Interviewer: Midway along one helix of this site, a glutamate sits among isoleucines and a phenylalanine, a charge in oily surroundings. It belongs to our target, an Imm-5-like domain-containing protein from Bacillota, and the binder is a nanobody.

The target sequence is: MDPRIYSWNTHEQQHRPSLPSPCKIKIQDDVALRLELEQVLEKLPHRSLAIWALEQASSFLIHLDSHLAEDPRIQQAIIVFEQRIARTCSAYEMRQAGFLANQLAKESVSERSKYAARTFAQAIAAGHMRGHAIVSADYSIKTINLIAPQKLEPVVTQRLKQIETAKKRRILTNV

The starting nanobody is: EVQLVESGGGLVQAGGSLRLSCVASGIIERSWSMAWYRQPPGNERDWVATIRGGSTFYADSVKGRFTVSRDNAKNTLYLQMNSLEPEDTATYYCWDFSYEIWGQGTLVTVSS

This is the structural model for those sequences.
Amino acid sequence: MDPRIYSWNTHEQQHRPSLPSPCKIKIQDDVALRLELEQVLEKLPHRSLAIWALEQASSFLIHLDSHLAEDPRIQQAIIVFEQRIARTCSAYEMRQAGFLANQLAKESVSERSKYAARTFAQAIAAGHMRGHAIVSADYSIKTINLIAPQKLEPVVTQRLKQIETAKKRRILTNV
Amino acid sequence: EVQLVESGGGLVQAGGSLRLSCVASGIIERSWSMAWYRQPPGNERDWVATIRGGSTFYADSVKGRFTVSRDNAKNTLYLQMNSLEPEDTATYYCWDFSYEIWGQGTLVTVSS
């Protein structure tokens, strides 16, 4: 699905007065855990949120189609992202990393690979706009839905891992 | 508290070698990605090399001359610098991605 159809960019621009944010894709999810995740994510400073998103998304790169698994754009995007967090690259360079990451989804053959690539691309995009982090997390759930259809246990496991790692990230930033 | 401490800098002749070390202390969890940056006098910090998991990545200016490595048992990141040039003169910094923390830096001066 084209991220530009997503209307929550308007929501992000206007401030987010309430949760949960709408999920614009159809996923089999645990609604209570998604809300809990968002509550934790909203407390993270932007860079910490972006780091969380990339670390969360990186575990999904194994689900890419084989012709994409070693694609140099993956590492190129990650390197630029890491430089952004270290404050050594421009917002323009970060946006170009996002374009490289989006090409992986466009070149995916399987639906599993497309949504794994979207998980990664949204995490890269979180480096410049917060709203991409929850979108990345939702795409990870879509990837799981495709791998294990009709099974909620792996969804709950992933959402709990997302919450756990976000809470750890918050502790690190409160040093 | 997590801290990064670099060592191994100094004065070296062009063409020489140095090995920098960065010892991490107070690590709660092993960092996924660590990097070396350098700041030449009067300039911004530039990325030099990254180690992420088992993979290494290098800036074009140092490829083939520098090697980054990590000793997990000693919580130490290394930068082996060979064929040093005067342009390599800089303060070298260790950086941890997960903790968002820099070391204090170690000065490398390469003389002609």

How do they meet?

Designer: The structures and binding effects here are a model's predictions, plausible guesses rather than measurements. Numbering runs sequentially along each chain, with no antibody scheme. That glutamate is target E82, held by binder S33 and R52. The nanobody's CDR2 and framework lie along the same helix, while CDR3 reaches across to target I51 and L172.

Interviewer: The first step is W32I, in CDR1. How well does the binder do after that?

Designer: Probably better than before, so this becomes the working design. The tryptophan leans on target L54, whereas the isoleucine has no lasting partner, and binder R52 loses its hydrogen bond to target Q75. Those losses don't explain the gain.

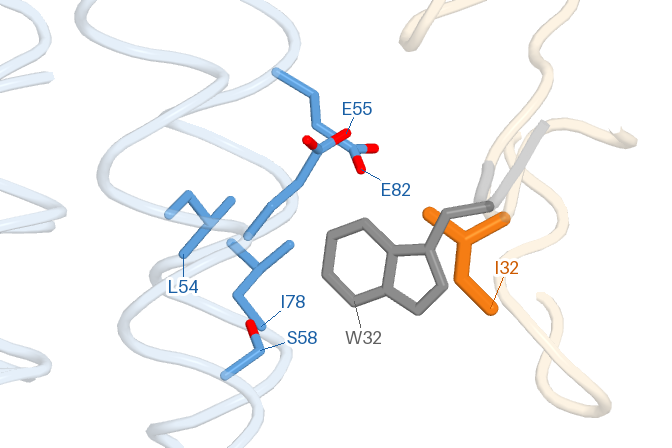
W32I, with the old side chain in gray, the new one in orange and target residues, including L54, E55 and E82, in blue. Only one of the repeated predictions is pictured each time, with dashes for its possible hydrogen bonds; the text follows the consensus of the predictions, so the two can differ.

Interviewer: Were it to carry E100D, in CDR3, how would it fare?

Designer: Likely better, and the mutation is kept. The glutamate forms salt bridges with target R47 and R169, hydrogen-bonds to S48 and touches I51. The shorter aspartate keeps only the R47 bridge and settles against I85, which binder F97 lets go. This spot may reward a close fit near I85 more than extra polar bonds.

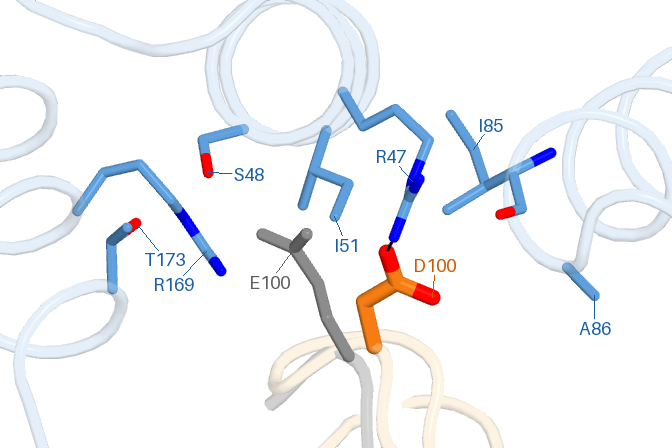
E100D beside target R47, S48, I51, I85 and R169.

Interviewer: Is T50I, in CDR2, predicted to be the better binder?

Designer: No, it is predicted worse, so the threonine stays. Both side chains rest on target I79. Trading a hydroxyl for more hydrocarbon brings no new partner, and the contacts don't account for the decline.

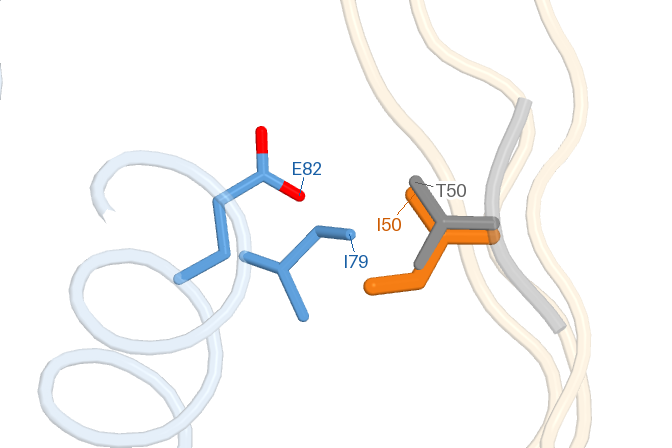
T50I with target I79 and E82.

Interviewer: Does G54S/D100I improve on the working design?

Designer: Yes, predicted binding improves, and both mutations carry forward. Binder position 54, in CDR2, stays clear of the target either way. I100 gives up the salt bridge but nestles against target R47, I51 and I85. Binder F97 regains I85, while W95 loses touch with E82. An arginine's stem is hydrocarbon, so this patch could well suit isoleucine, though the paired step can't assign the credit.

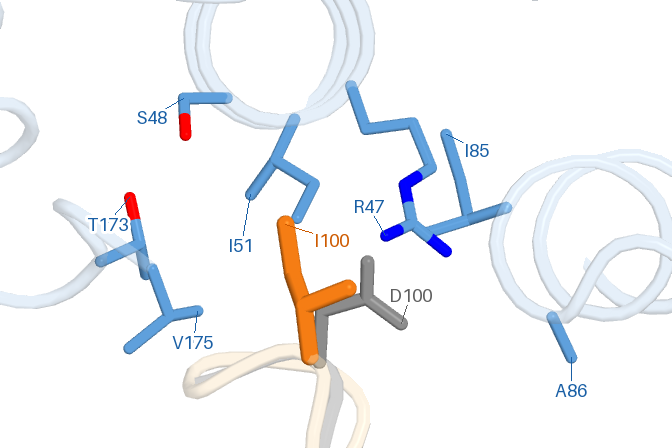
D100I among target R47, S48, I51 and I85.

Interviewer: How does it bind after W95L, in CDR3?

Designer: Probably far less well, so W95 remains. The tryptophan covers target I85 and A86, and leucine reaches only A86. Binder F97 also comes away from target I51 and F81, and binder W102 from T88. I infer that the broad ring supports its neighbours as well as making its own contacts.

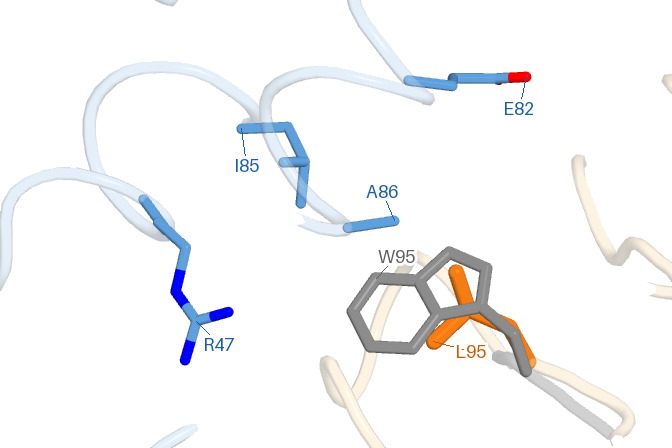
W95L near target E82, I85 and A86.

Interviewer: How would R30P/M34Q, both in CDR1, compare?

Designer: Likely worse, and the pair is dropped. Neither position holds the target before or after, and binder S98 even gains a hydrogen bond to target R169. Proline restricts the backbone and glutamine is more polar than methionine, so either might disturb the loop, but the contacts offer no explanation.

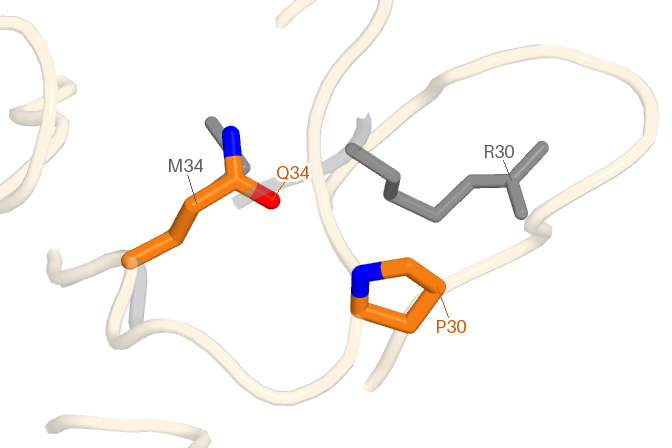
R30P/M34Q, with the old binder laid onto the new pose and no target residue near enough to draw.

Interviewer: Is S55G/S98T expected to bind better?

Designer: No, it is predicted comparable, and the working design stands. Binder position 55, in CDR2, has no regular partner in either form. Position 98, in CDR3, keeps its backbone hydrogen bond to target R169, which plausibly explains why a similar side chain is tolerated.

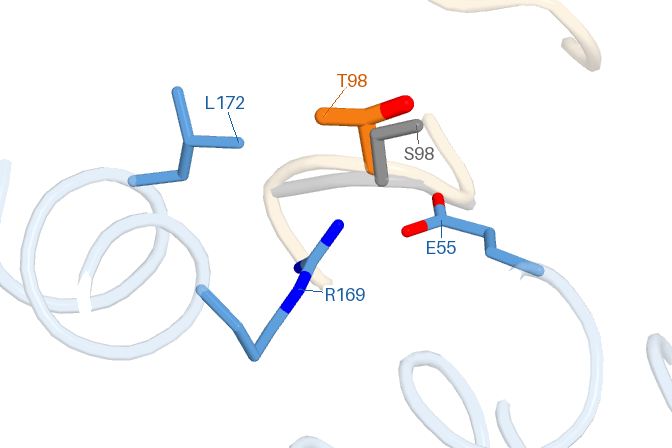
S98T beside target E55, R169 and L172.

Interviewer: Does F97I, in CDR3, improve binding?

Designer: No, predicted binding declines, so F97 stays. Its ring lies among target I51, F81, E82 and I85. Isoleucine keeps all but F81. It may fill the space less well, being smaller and branched close to the backbone.

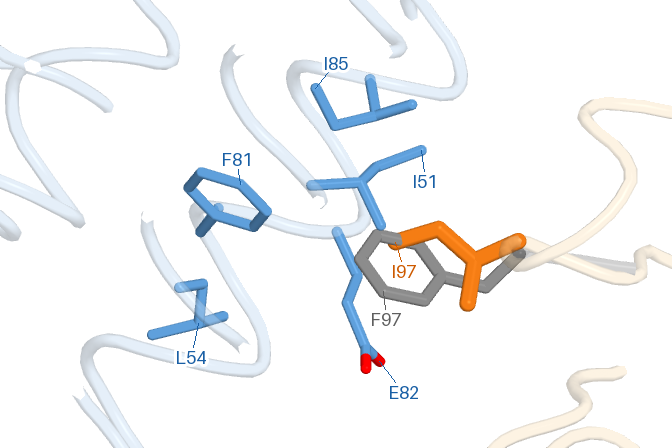
F97I among target I51, F81, E82 and I85.

Interviewer: What happens to binding after E29L, in CDR1?

Designer: It is probably much weaker, and the mutation is discarded. The glutamate forms a salt bridge with target K168. Leucine can't pair with that charge and turns to target L172 instead, a hydrophobic contact that seems a poor replacement.

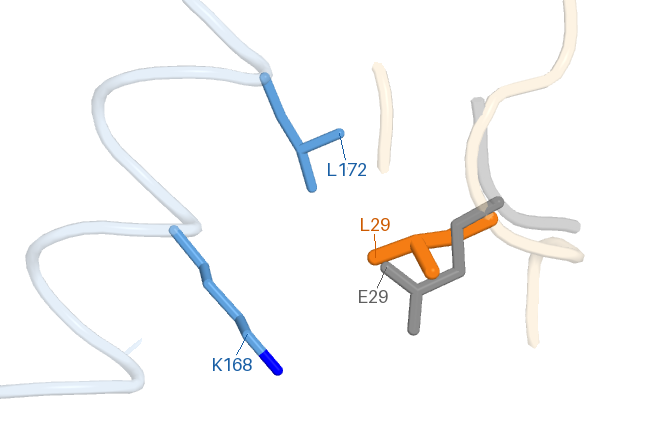
E29L with target K168 and L172.

Interviewer: How would it fare with I28A, next door?

Designer: Likely on par, so nothing changes. The isoleucine only grazes target L172, and alanine falls short of it. There appears to be little to lose here.

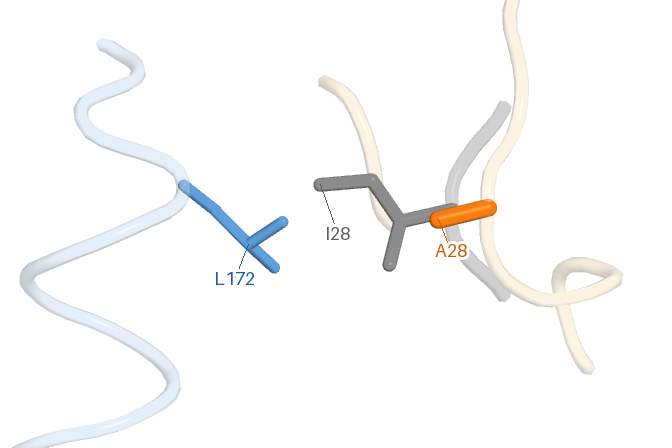
I28A near target L172.

Interviewer: Is M34Q/F97L predicted to be the better binder?

Designer: No, it comes out comparable and isn't adopted. Binder Q34 remains away from the target. L97 keeps target I51, E82 and I85 but misses F81, and binder I32 picks up target E55. Since isoleucine also misses F81, that loss alone can't settle the outcome. Leucine's shape may fit better, or the accompanying mutation may compensate.

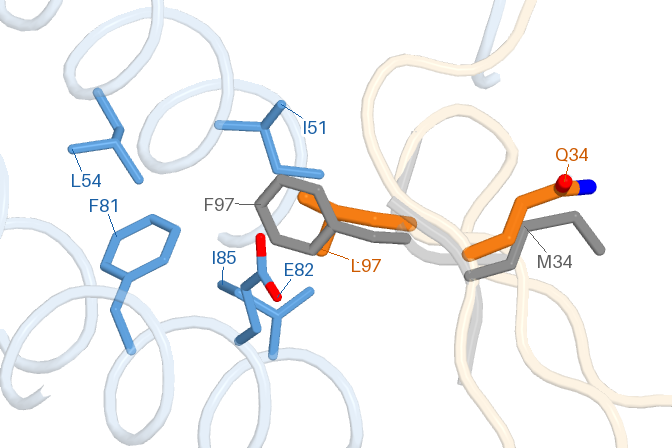
M34Q/F97L, with target I51, F81, E82 and I85.

Interviewer: Compared with the working design, does T50L improve binding?

Designer: No, predicted binding is on a par, and we keep T50. Leucine trades the threonine's contact with target I79 for one with E82. Neither larger hydrophobic residue tried here helps, and the contacts leave unclear why leucine does better than isoleucine.

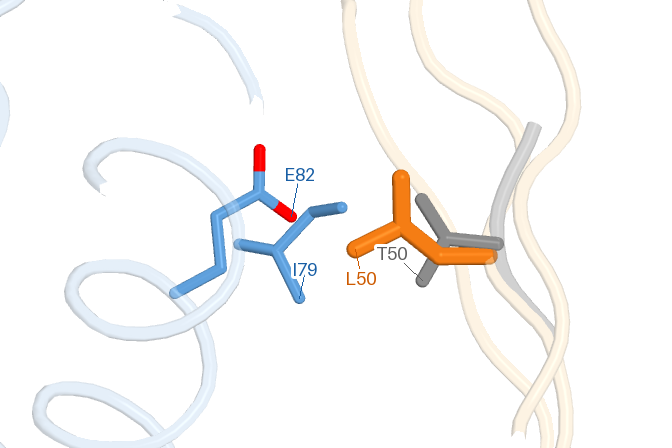
T50L beside target I79 and E82.

Interviewer: How well does it bind after E29F?

Designer: Probably far less well, so E29 stays. The salt bridge to target K168 disappears, and the ring finds no stable partner. Leucine and phenylalanine both remove the charge and both do badly, which points to the charge pair as the thing that matters.

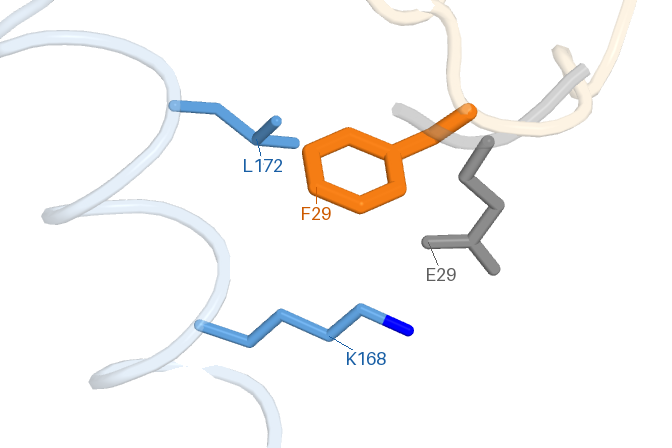
E29F with target K168 and L172.

Interviewer: And were it to carry I100E, restoring the starting residue?

Designer: Likely far worse, so I100 is retained. Glutamate recovers the salt bridges to target R47 and R169 and the hydrogen bond to S48. It still lies against R47 and I51, but leaves I85. This mutation stands alone, so isoleucine's predicted advantage over glutamate belongs to this position. Both better residues reach I85, and the polar bonds may not repay the cost of stripping water from a charge.

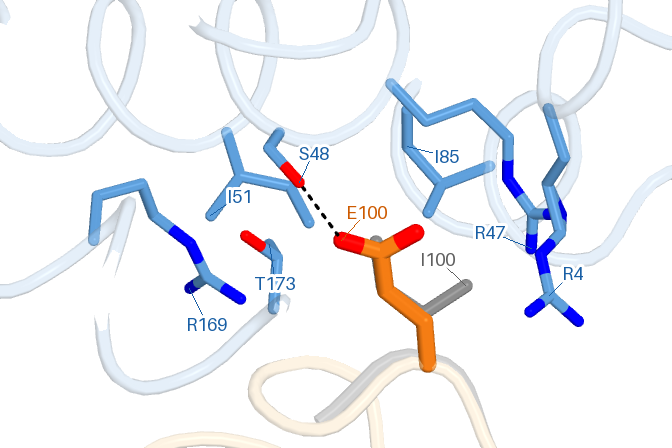
I100E among target R47, S48, I51, I85 and R169.

Interviewer: Is F97D predicted to bind better?

Designer: No, it is predicted far worse and is set aside. The model can't place this variant reliably, so I can't describe its contacts. Presumably a small acid is ill suited to the space the ring fills, with target I51, F81 and I85 around it and the like charge of E82 close by.

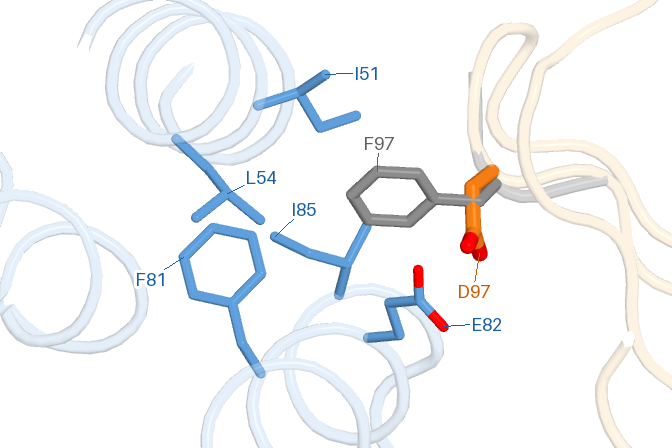
F97D laid onto the earlier design's pose, with target I51, F81, E82 and I85.

Interviewer: Does Y99R, in CDR3, improve binding?

Designer: No, predicted binding falls sharply, and Y99 remains. The tyrosine lies against target L172, which arginine merely brushes. A flat ring probably covers that leucine better than a flexible, charged chain, and a positive charge may be unwelcome near target K168 and R169.

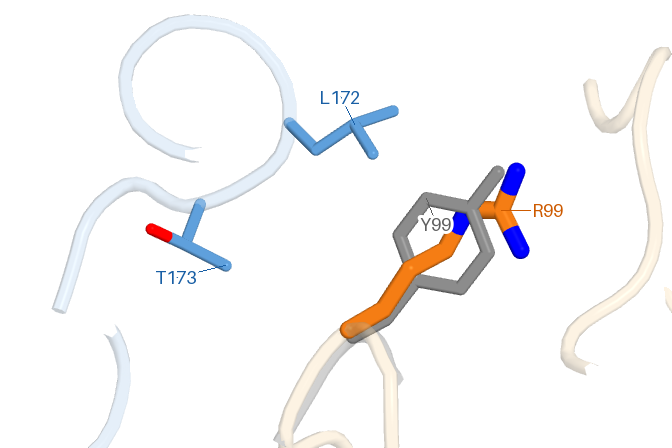
Y99R beside target L172 and T173.

Interviewer: How does it bind after I28L?

Designer: Probably about as well as before, so the working design is unchanged. Leucine makes fuller contact with target L172 than isoleucine does, to no evident benefit. Taken with the alanine result, this suggests a forgiving position at the edge of the interface.

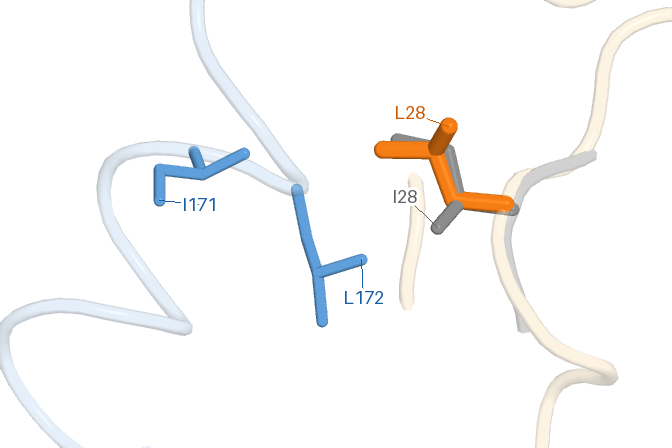
I28L near target I171 and L172.

Interviewer: How would it fare with S33G, in CDR1?

Designer: Likely much worse, so the serine stays. Its hydrogen bond to target E82 vanishes, and a new contact between binder I32 and target E55 doesn't make up for it. A partly enclosed glutamate probably needs that donor, and glycine may also loosen the loop.

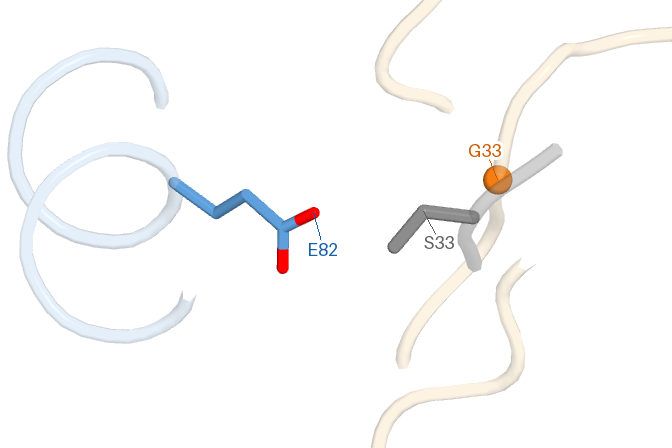
S33G next to target E82.

Interviewer: Which design comes out best overall?

Designer: The one carrying W32I/G54S/E100I relative to the start. It is predicted to bind far better than the starting nanobody, with a confidently modelled interface that again includes the hydrogen bond from binder R52 to target Q75.

Its sequence is: EVQLVESGGGLVQAGGSLRLSCVASGIIERSISMAWYRQPPGNERDWVATIRGSSTFYADSVKGRFTVSRDNAKNTLYLQMNSLEPEDTATYYCWDFSYIIWGQGTLVTVSS

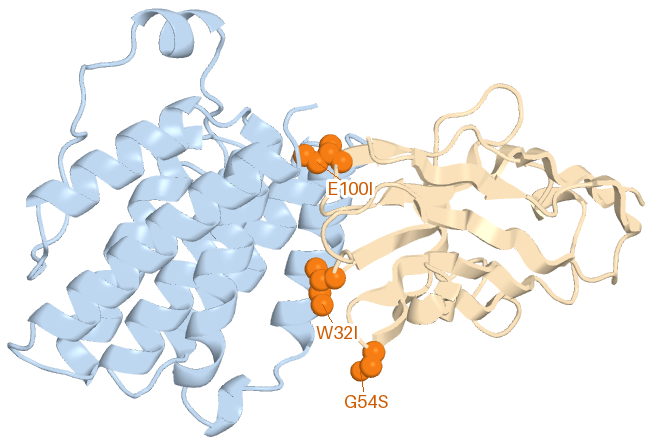
The whole final complex, with the target in pale blue, the binder in pale orange and side chains that differ from the start as orange spheres.

Interviewer: So what does this target want from a binder?

Designer: The predictions favor a hydrophobic centre in CDR3: a broad ring at binder 95 over target I85 and A86, phenylalanine or possibly leucine at 97 against I51 and I85, tyrosine at 99 on L172, and isoleucine at 100 among R47, I51 and I85. They also favor particular polar partners, an acid at binder 29 for target K168 and a serine at 33 for E82. Binder R52, F57 and the framework's Y37, W47 and W102 line the main helix too, though none is tested by mutation.

Elsewhere, the predictions prefer isoleucine to tryptophan at binder 32, find nothing gained by enlarging T50, and allow some freedom at 28, 55 and 98. They argue against shrinking W95, removing the polar side chains at 29 and 33, or placing aspartate at 97, arginine at 99 or glutamate at 100, however inviting the target's nearby arginines make that last choice look.